Biochemist: How does a nanobody grip a site where a helix and a strand offer mostly small nonpolar side chains, interspersed with carboxylates that are costly to take out of water? Our target is a VOC domain-containing protein from Alphaproteobacteria.

The target sequence: MHLRLELFVDDVPRSLAFYVDVLGFAVAAEGEGDYVQLHRGAAVLSLNRREGLPDDHPVQAAPGIPLGKGIEIVLQVDDIVRLHESVRASGWPLAAPLMRRPWDCADFRLVDPDGYYLRLTD

The starting nanobody: QVQLVESGGGLVQAGGSLRLSCAASGRTKDVVAYGWFRQAPGKERESVAAILSRAGYTHYADSVKGRFTISRDNSKNTVYLQMNSLKPEDTAVYYCAASKIYTRNYFDDPDYWGQGTQVTVSS

Backbone model:
Amino acid sequence: MHLRLELFVDDVPRSLAFYVDVLGFAVAAEGEGDYVQLHRGAAVLSLNRREGLPDDHPVQAAPGIPLGKGIEIVLQVDDIVRLHESVRASGWPLAAPLMRRPWDCADFRLVDPDGYYLRLTD
Amino acid sequence: QVQLVESGGGLVQAGGSLRLSCAASGRTKDVVAYGWFRQAPGKERESVAAILSRAGYTHYADSVKGRFTISRDNSKNTVYLQMNSLKPEDTAVYYCAASKIYTRNYFDDPDYWGQGTQVTVSS
């Protein structure tokens, strides 16, 4: 069994600037409309237009209400220091700085353009 | 199996413009991105511009940003590079490329290459 997340977003080009240019995901497939599949290592994310969701779709909410609340997207990375420096160089704001945990791990936090919350960890 | 054929190269004075075309044929439905590379004499090949096949997301090298524009005509399966405000340092062989994957390095190891077209910018 493998996991894939589909993120419904207001502007797919804006999300691509974040996931491709800031986080180094690759676009591995394009679908109908603005659908895009992103890969980095074992991580697989899809982007699709929020506008395309029917009003009664279980994940849809009123306009202006952020989607994906109650989820934290955890990305485990091999070289968190290098990724952190790359993100800082891009100018994307951190939601939380890189911090070393007592359990011998480190993480930092990002918010994507639509409010999806990410934790990057080693 | 994708074939790429470039056209539109030539000699132009500094400050001038050229439009390069790249006709793609074969099994193009798996192509995620098209782009342009260039190689000047004695230099390594470098990425110039890239465009996603369907989403139209574009990326440019810093050296050409604001002067060059990549675009795609889906009906003709053709990619264009509009080059404005040309400089002598833009002189190179320009290559069309296609890839089944797209990364922030624009084209990280393209799958298919054209034969190239010469662009020469005189001072």

Structural biologist: Every structure and outcome here is a computed prediction, untested by experiment. Numbering runs sequentially along each chain, with no antibody scheme.

Biochemist: Take the binder mutations V32T, Y57L and T103V together. V32 in CDR1 touches target V27, and T103 in CDR3 touches A26. Y57 in CDR2 lies along helix residues P13, L16, A17 and D21, hydrogen bonding to D21.

Structural biologist: That variant is predicted to bind much more weakly than the start. It has no reliable placement, so the cause is unclear.

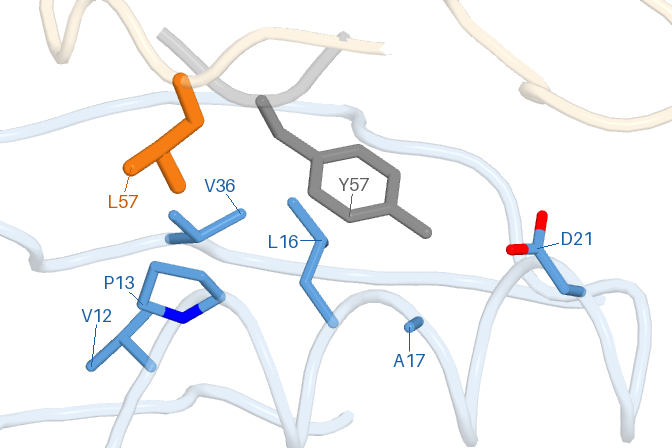
Y57L near target P13, L16, A17 and D21, with the old side chain gray, the new one orange and target residues blue. Only one of the repeated predictions is pictured each time, with dashes for its possible hydrogen bonds; the discussion ignores those that don't recur across predictions.

Biochemist: What about L52Y, R54Y, Y57I and R104S? L52 touches target V27, and R54 rests against E30, bonding to it through backbone. R104 meets V20, D21 and G24, and hydrogen bonds to S86 and the V22 backbone, near the like-charged R40.

Structural biologist: Predicted binding is again far weaker, with no dependable pose. Both variants remove the Y57 ring, but neither isolates it.

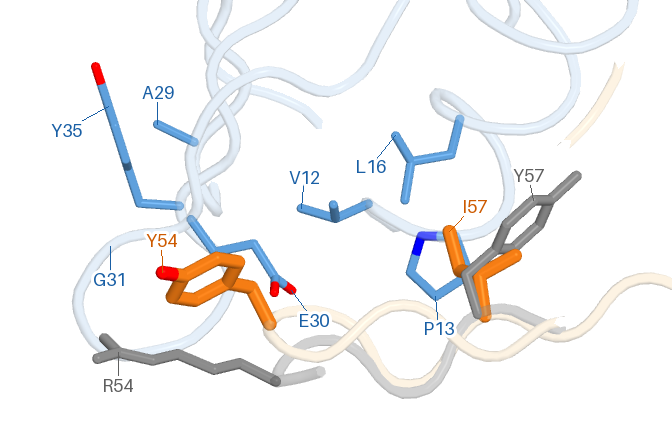
Y57I and R54Y, overlaid on the earlier pose, near target P13, L16 and E30.

Biochemist: And D30S, V32I and R54I? Binder D30 has no regular partner, while V32 and R54 meet target V27 and E30.

Structural biologist: This one is predicted to bind more weakly. Its position is uncertain, so contacts cannot explain why.

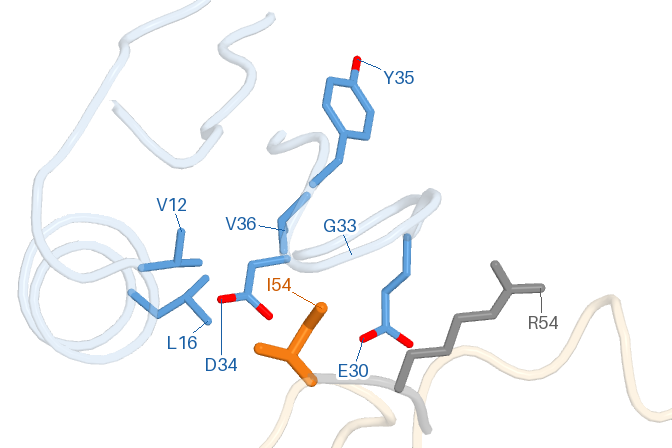
R54I, overlaid on the earlier pose, near target E30, D34 and V36.

Biochemist: Y102Q alone? This CDR3 tyrosine lies against target V20 and V27 and pairs its backbone with that of V27.

Structural biologist: It is predicted to bind far more weakly and finds no settled pose. Polar glutamine is probably a poor cover for valines.

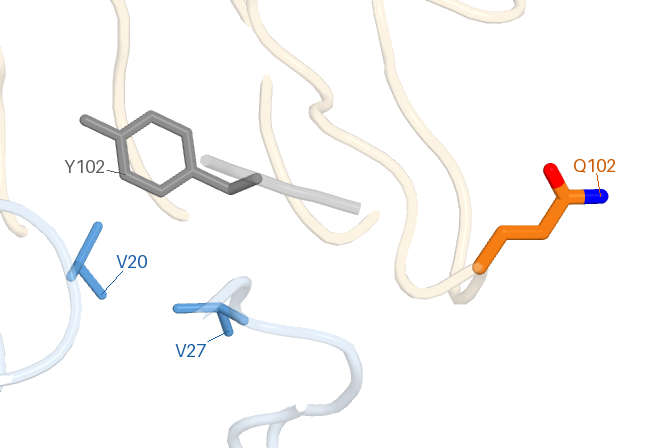
Y102Q, overlaid on the earlier pose, near target V20 and V27.

Biochemist: Then Y102V, a nonpolar side chain facing those same valines?

Structural biologist: Much weaker binding is predicted here too, with no trustworthy placement. Being hydrophobic seems insufficient; valine may lack the ring's reach.

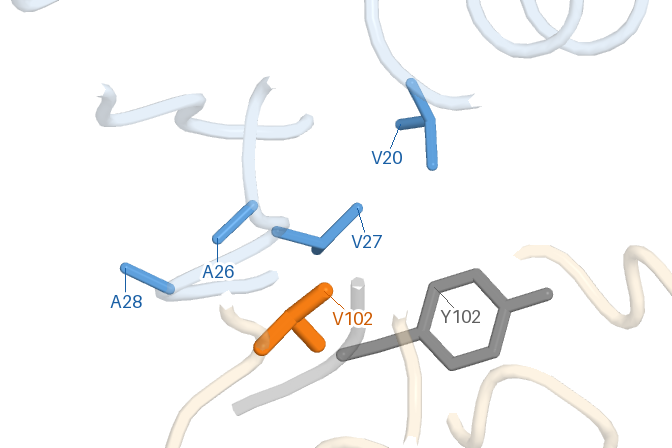
Y102V, overlaid on the earlier pose, near target V20, A26 and V27.

Biochemist: G56D changes a CDR2 glycine that makes no lasting contact.

Structural biologist: The variant is predicted to bind more tightly and becomes the incumbent. D56 only grazes target P13, but binder S53 gains a hydrogen bond to E30, while R104 loses its bond to S86. Replacing flexible glycine may steady the loop.

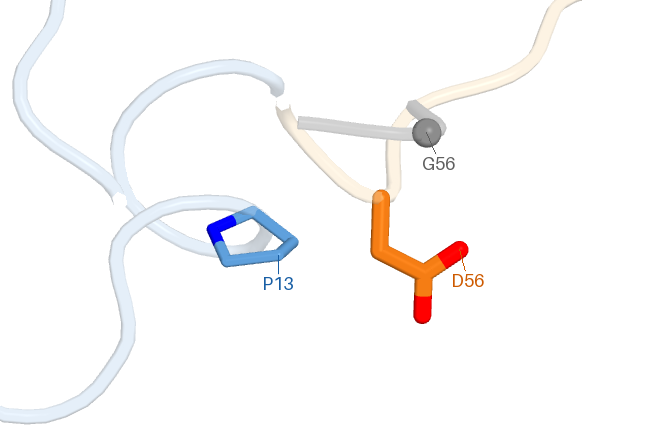
G56D beside target P13.

Biochemist: On that background, R54Y, A55T, I101V and F107A? R54 and A55 both make backbone hydrogen bonds to target E30, I101 touches A26, and F107 has no consistent partner.

Structural biologist: Tighter binding is predicted, and all four carry forward. Y54 preserves the E30 contacts. T55 keeps its backbone bond, adds another hydrogen bond to E30, and nestles against P13, L16 and V36. V101 merely skims the strand, A107 stays clear, and S53 loses its recently gained bond. Threonine's hydroxyl and methyl plausibly suit a carboxylate beside a nonpolar patch, though the credit belongs to the group.

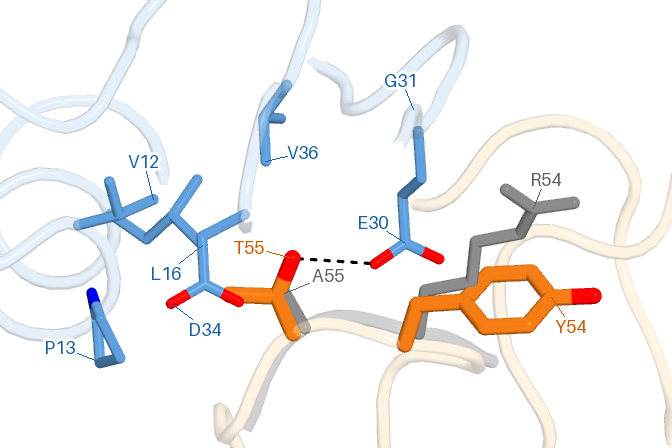
A55T and R54Y near target P13, L16, E30 and V36.

Biochemist: What does Y57T do? The tyrosine now contacts target L16 and D21, still hydrogen bonding to D21.

Structural biologist: Against the incumbent, it is predicted to bind much more weakly, and its placement is unreliable. Threonine retains a hydroxyl but is probably too short to cover the helix.

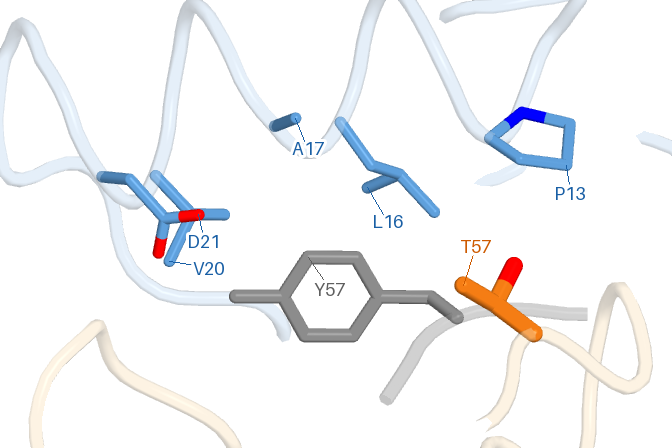
Y57T near target L16, A17 and D21.

Biochemist: Y106F removes a hydroxyl from a CDR3 residue with no stable target contact.

Structural biologist: It is predicted to bind more tightly, making it the incumbent. F106 stays off the target too, so the contacts offer no explanation.

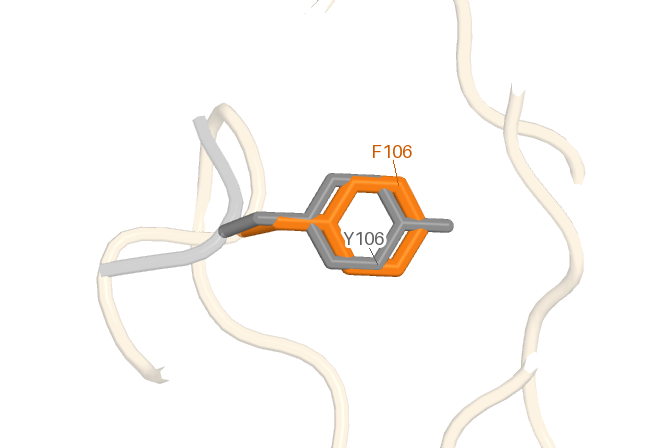
Y106F, with no target residue close enough to draw.

Biochemist: How about K29S in CDR1, with D109V and P110V in CDR3? None of the old residues steadily touches the target.

Structural biologist: Predicted binding tightens, and all three are kept. The new residues also stay clear. Binder R104 regains its V22 backbone bond and G24 contact, coming near R40 again, while Y57 rests less on D21. An indirect effect on loop shape is possible, but no mutation can be singled out.

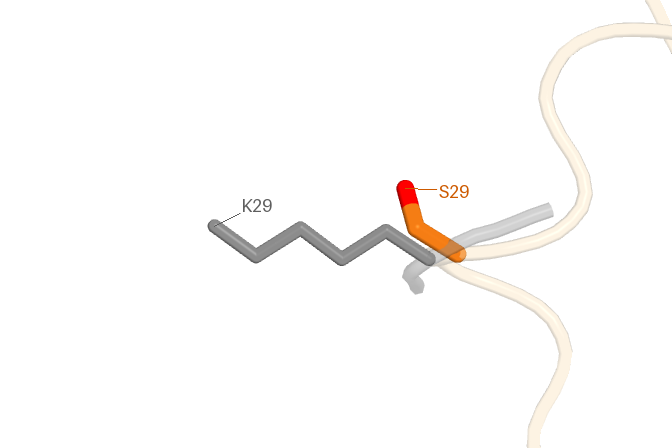
K29S, with no target residue close enough to draw.

Biochemist: Y102H puts a smaller ring where tyrosine covers target V20 and V27.

Structural biologist: That is predicted to bind far more weakly than the incumbent. The backbone pairing with V27 survives, but the side-chain packing goes, and binder L52, S53 and Y54 lose interactions with E30. Histidine seems too small or polar, and the disturbance reaches CDR2.

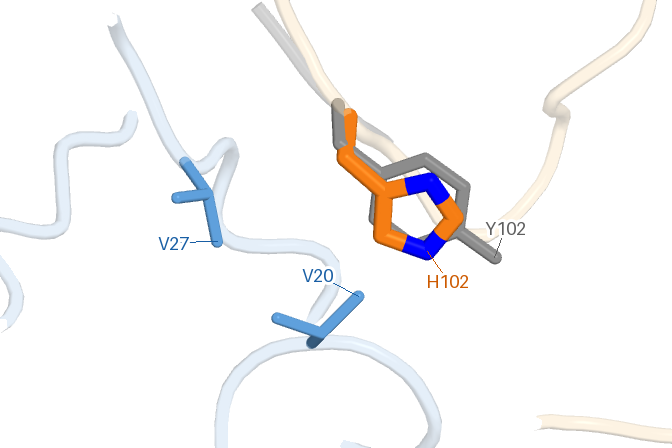
Y102H near target V20 and V27.

Biochemist: And Y57F? In the incumbent, Y57 touches target L16 and A17 and hydrogen bonds to D21.

Structural biologist: It is predicted to bind about as tightly, so the incumbent stays. F57 lies against P13, L16 and A17 without the D21 bond. Set beside threonine, this suggests the ring matters more than the hydroxyl.

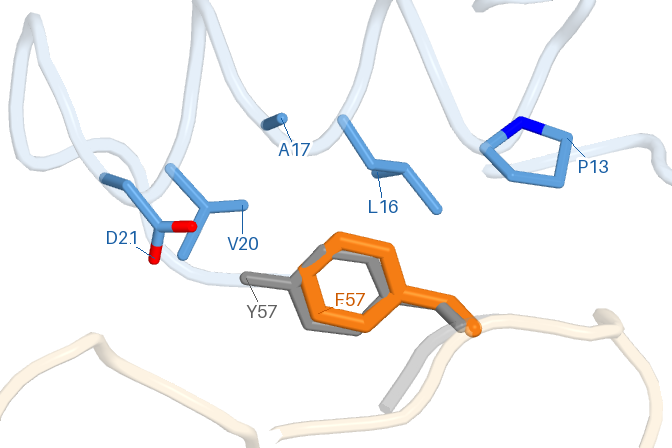
Y57F near target P13, L16, A17 and D21.

Biochemist: Y102W enlarges the ring that meets target V20 and V27.

Structural biologist: The prediction is weaker binding, though the drop is smaller than with histidine. W102 retains the valine contacts and backbone pairing, while binder L52 loses touch with V27. The extra bulk may fit awkwardly, but the contacts don't settle it.

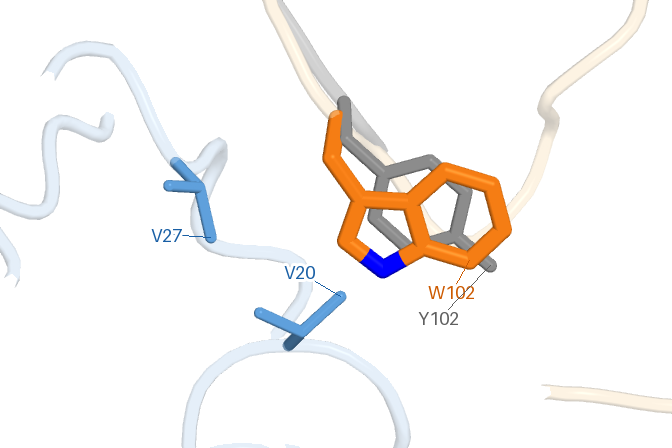
Y102W near target V20 and V27.

Biochemist: Consider V31I, T55I and V101I. Binder V31 has no regular partner, V101 brushes target V27 and A28, and T55 hydrogen bonds to E30 while touching P13, L16 and V36.

Structural biologist: Together they are predicted to bind more weakly. I31 stays clear and I101 grazes V27. I55 meets V12, L16 and D34 but no longer bonds to E30, and S53 and Y54 lose their backbone bonds there as well. Y54 picks up target G31 and E32, suggesting a shifted loop. The missing hydroxyl is a likely cause, though it isn't isolated.

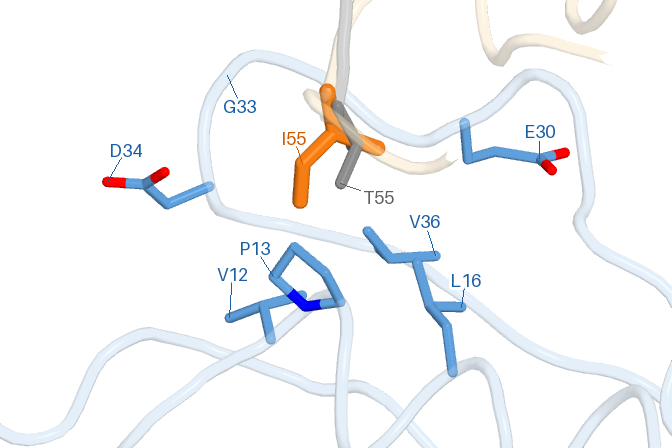
T55I near target V12, L16, E30 and D34.

Biochemist: V101E puts a charge where valine lightly touches target V27 and A28.

Structural biologist: Predicted binding is essentially unchanged, and the incumbent stands. E101 hydrogen bonds to target H39, while binder L52 loses contact with V27. The new bond may only repay the cost of taking glutamate from water.

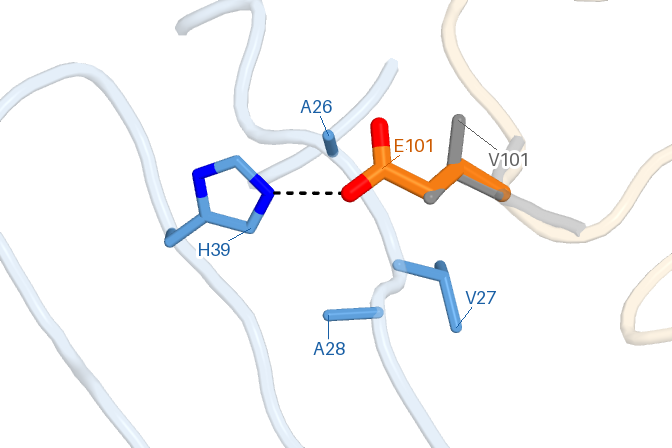
V101E near target A26, V27, A28 and H39.

Biochemist: Which design comes out best overall?

Structural biologist: The one carrying K29S, R54Y, A55T, G56D, I101V, Y106F, F107A, D109V and P110V. It is predicted to bind much more tightly than the start, with a confidently modelled interface.

Its sequence: QVQLVESGGGLVQAGGSLRLSCAASGRTSDVVAYGWFRQAPGKERESVAAILSYTDYTHYADSVKGRFTISRDNSKNTVYLQMNSLKPEDTAVYYCAASKVYTRNFADVVDYWGQGTQVTVSS

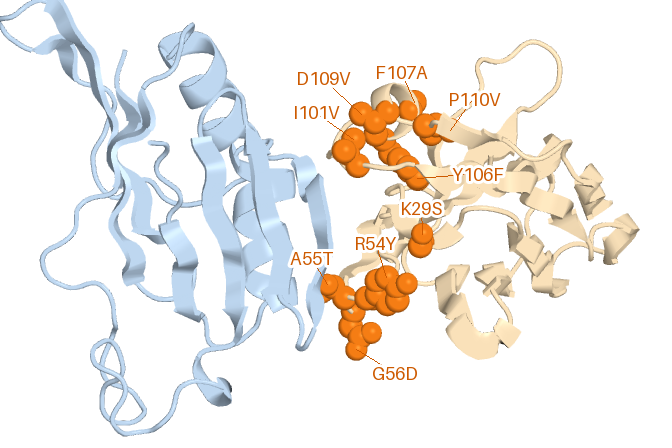
The final complex, with the target pale blue, the binder pale orange and side chains that differ from the start as orange spheres.

Biochemist: So what does this target want from a binder?

Structural biologist: The predictions favor two aromatic anchors. Binder position 102 wants tyrosine, covering target V20 and V27 while pairing backbones with V27. Position 57 wants tyrosine or phenylalanine against helix residues L16 and A17; the D21 hydrogen bond appears optional.

They also favor binder residues 53 to 55 cradling target E30 with backbone hydrogen bonds, with threonine at 55 serving both that carboxylate and the nonpolar patch nearby. Binder V32, L52, T103 and R104 complete the interface, though their individual roles are untested. Away from the main contacts, D56 and F106 are favored, and position 101 tolerates valine or glutamate.

The predictions argue against small or polar replacements at 102, or even the larger tryptophan, against dropping the ring at 57, and against combinations that pull CDR2 away from E30.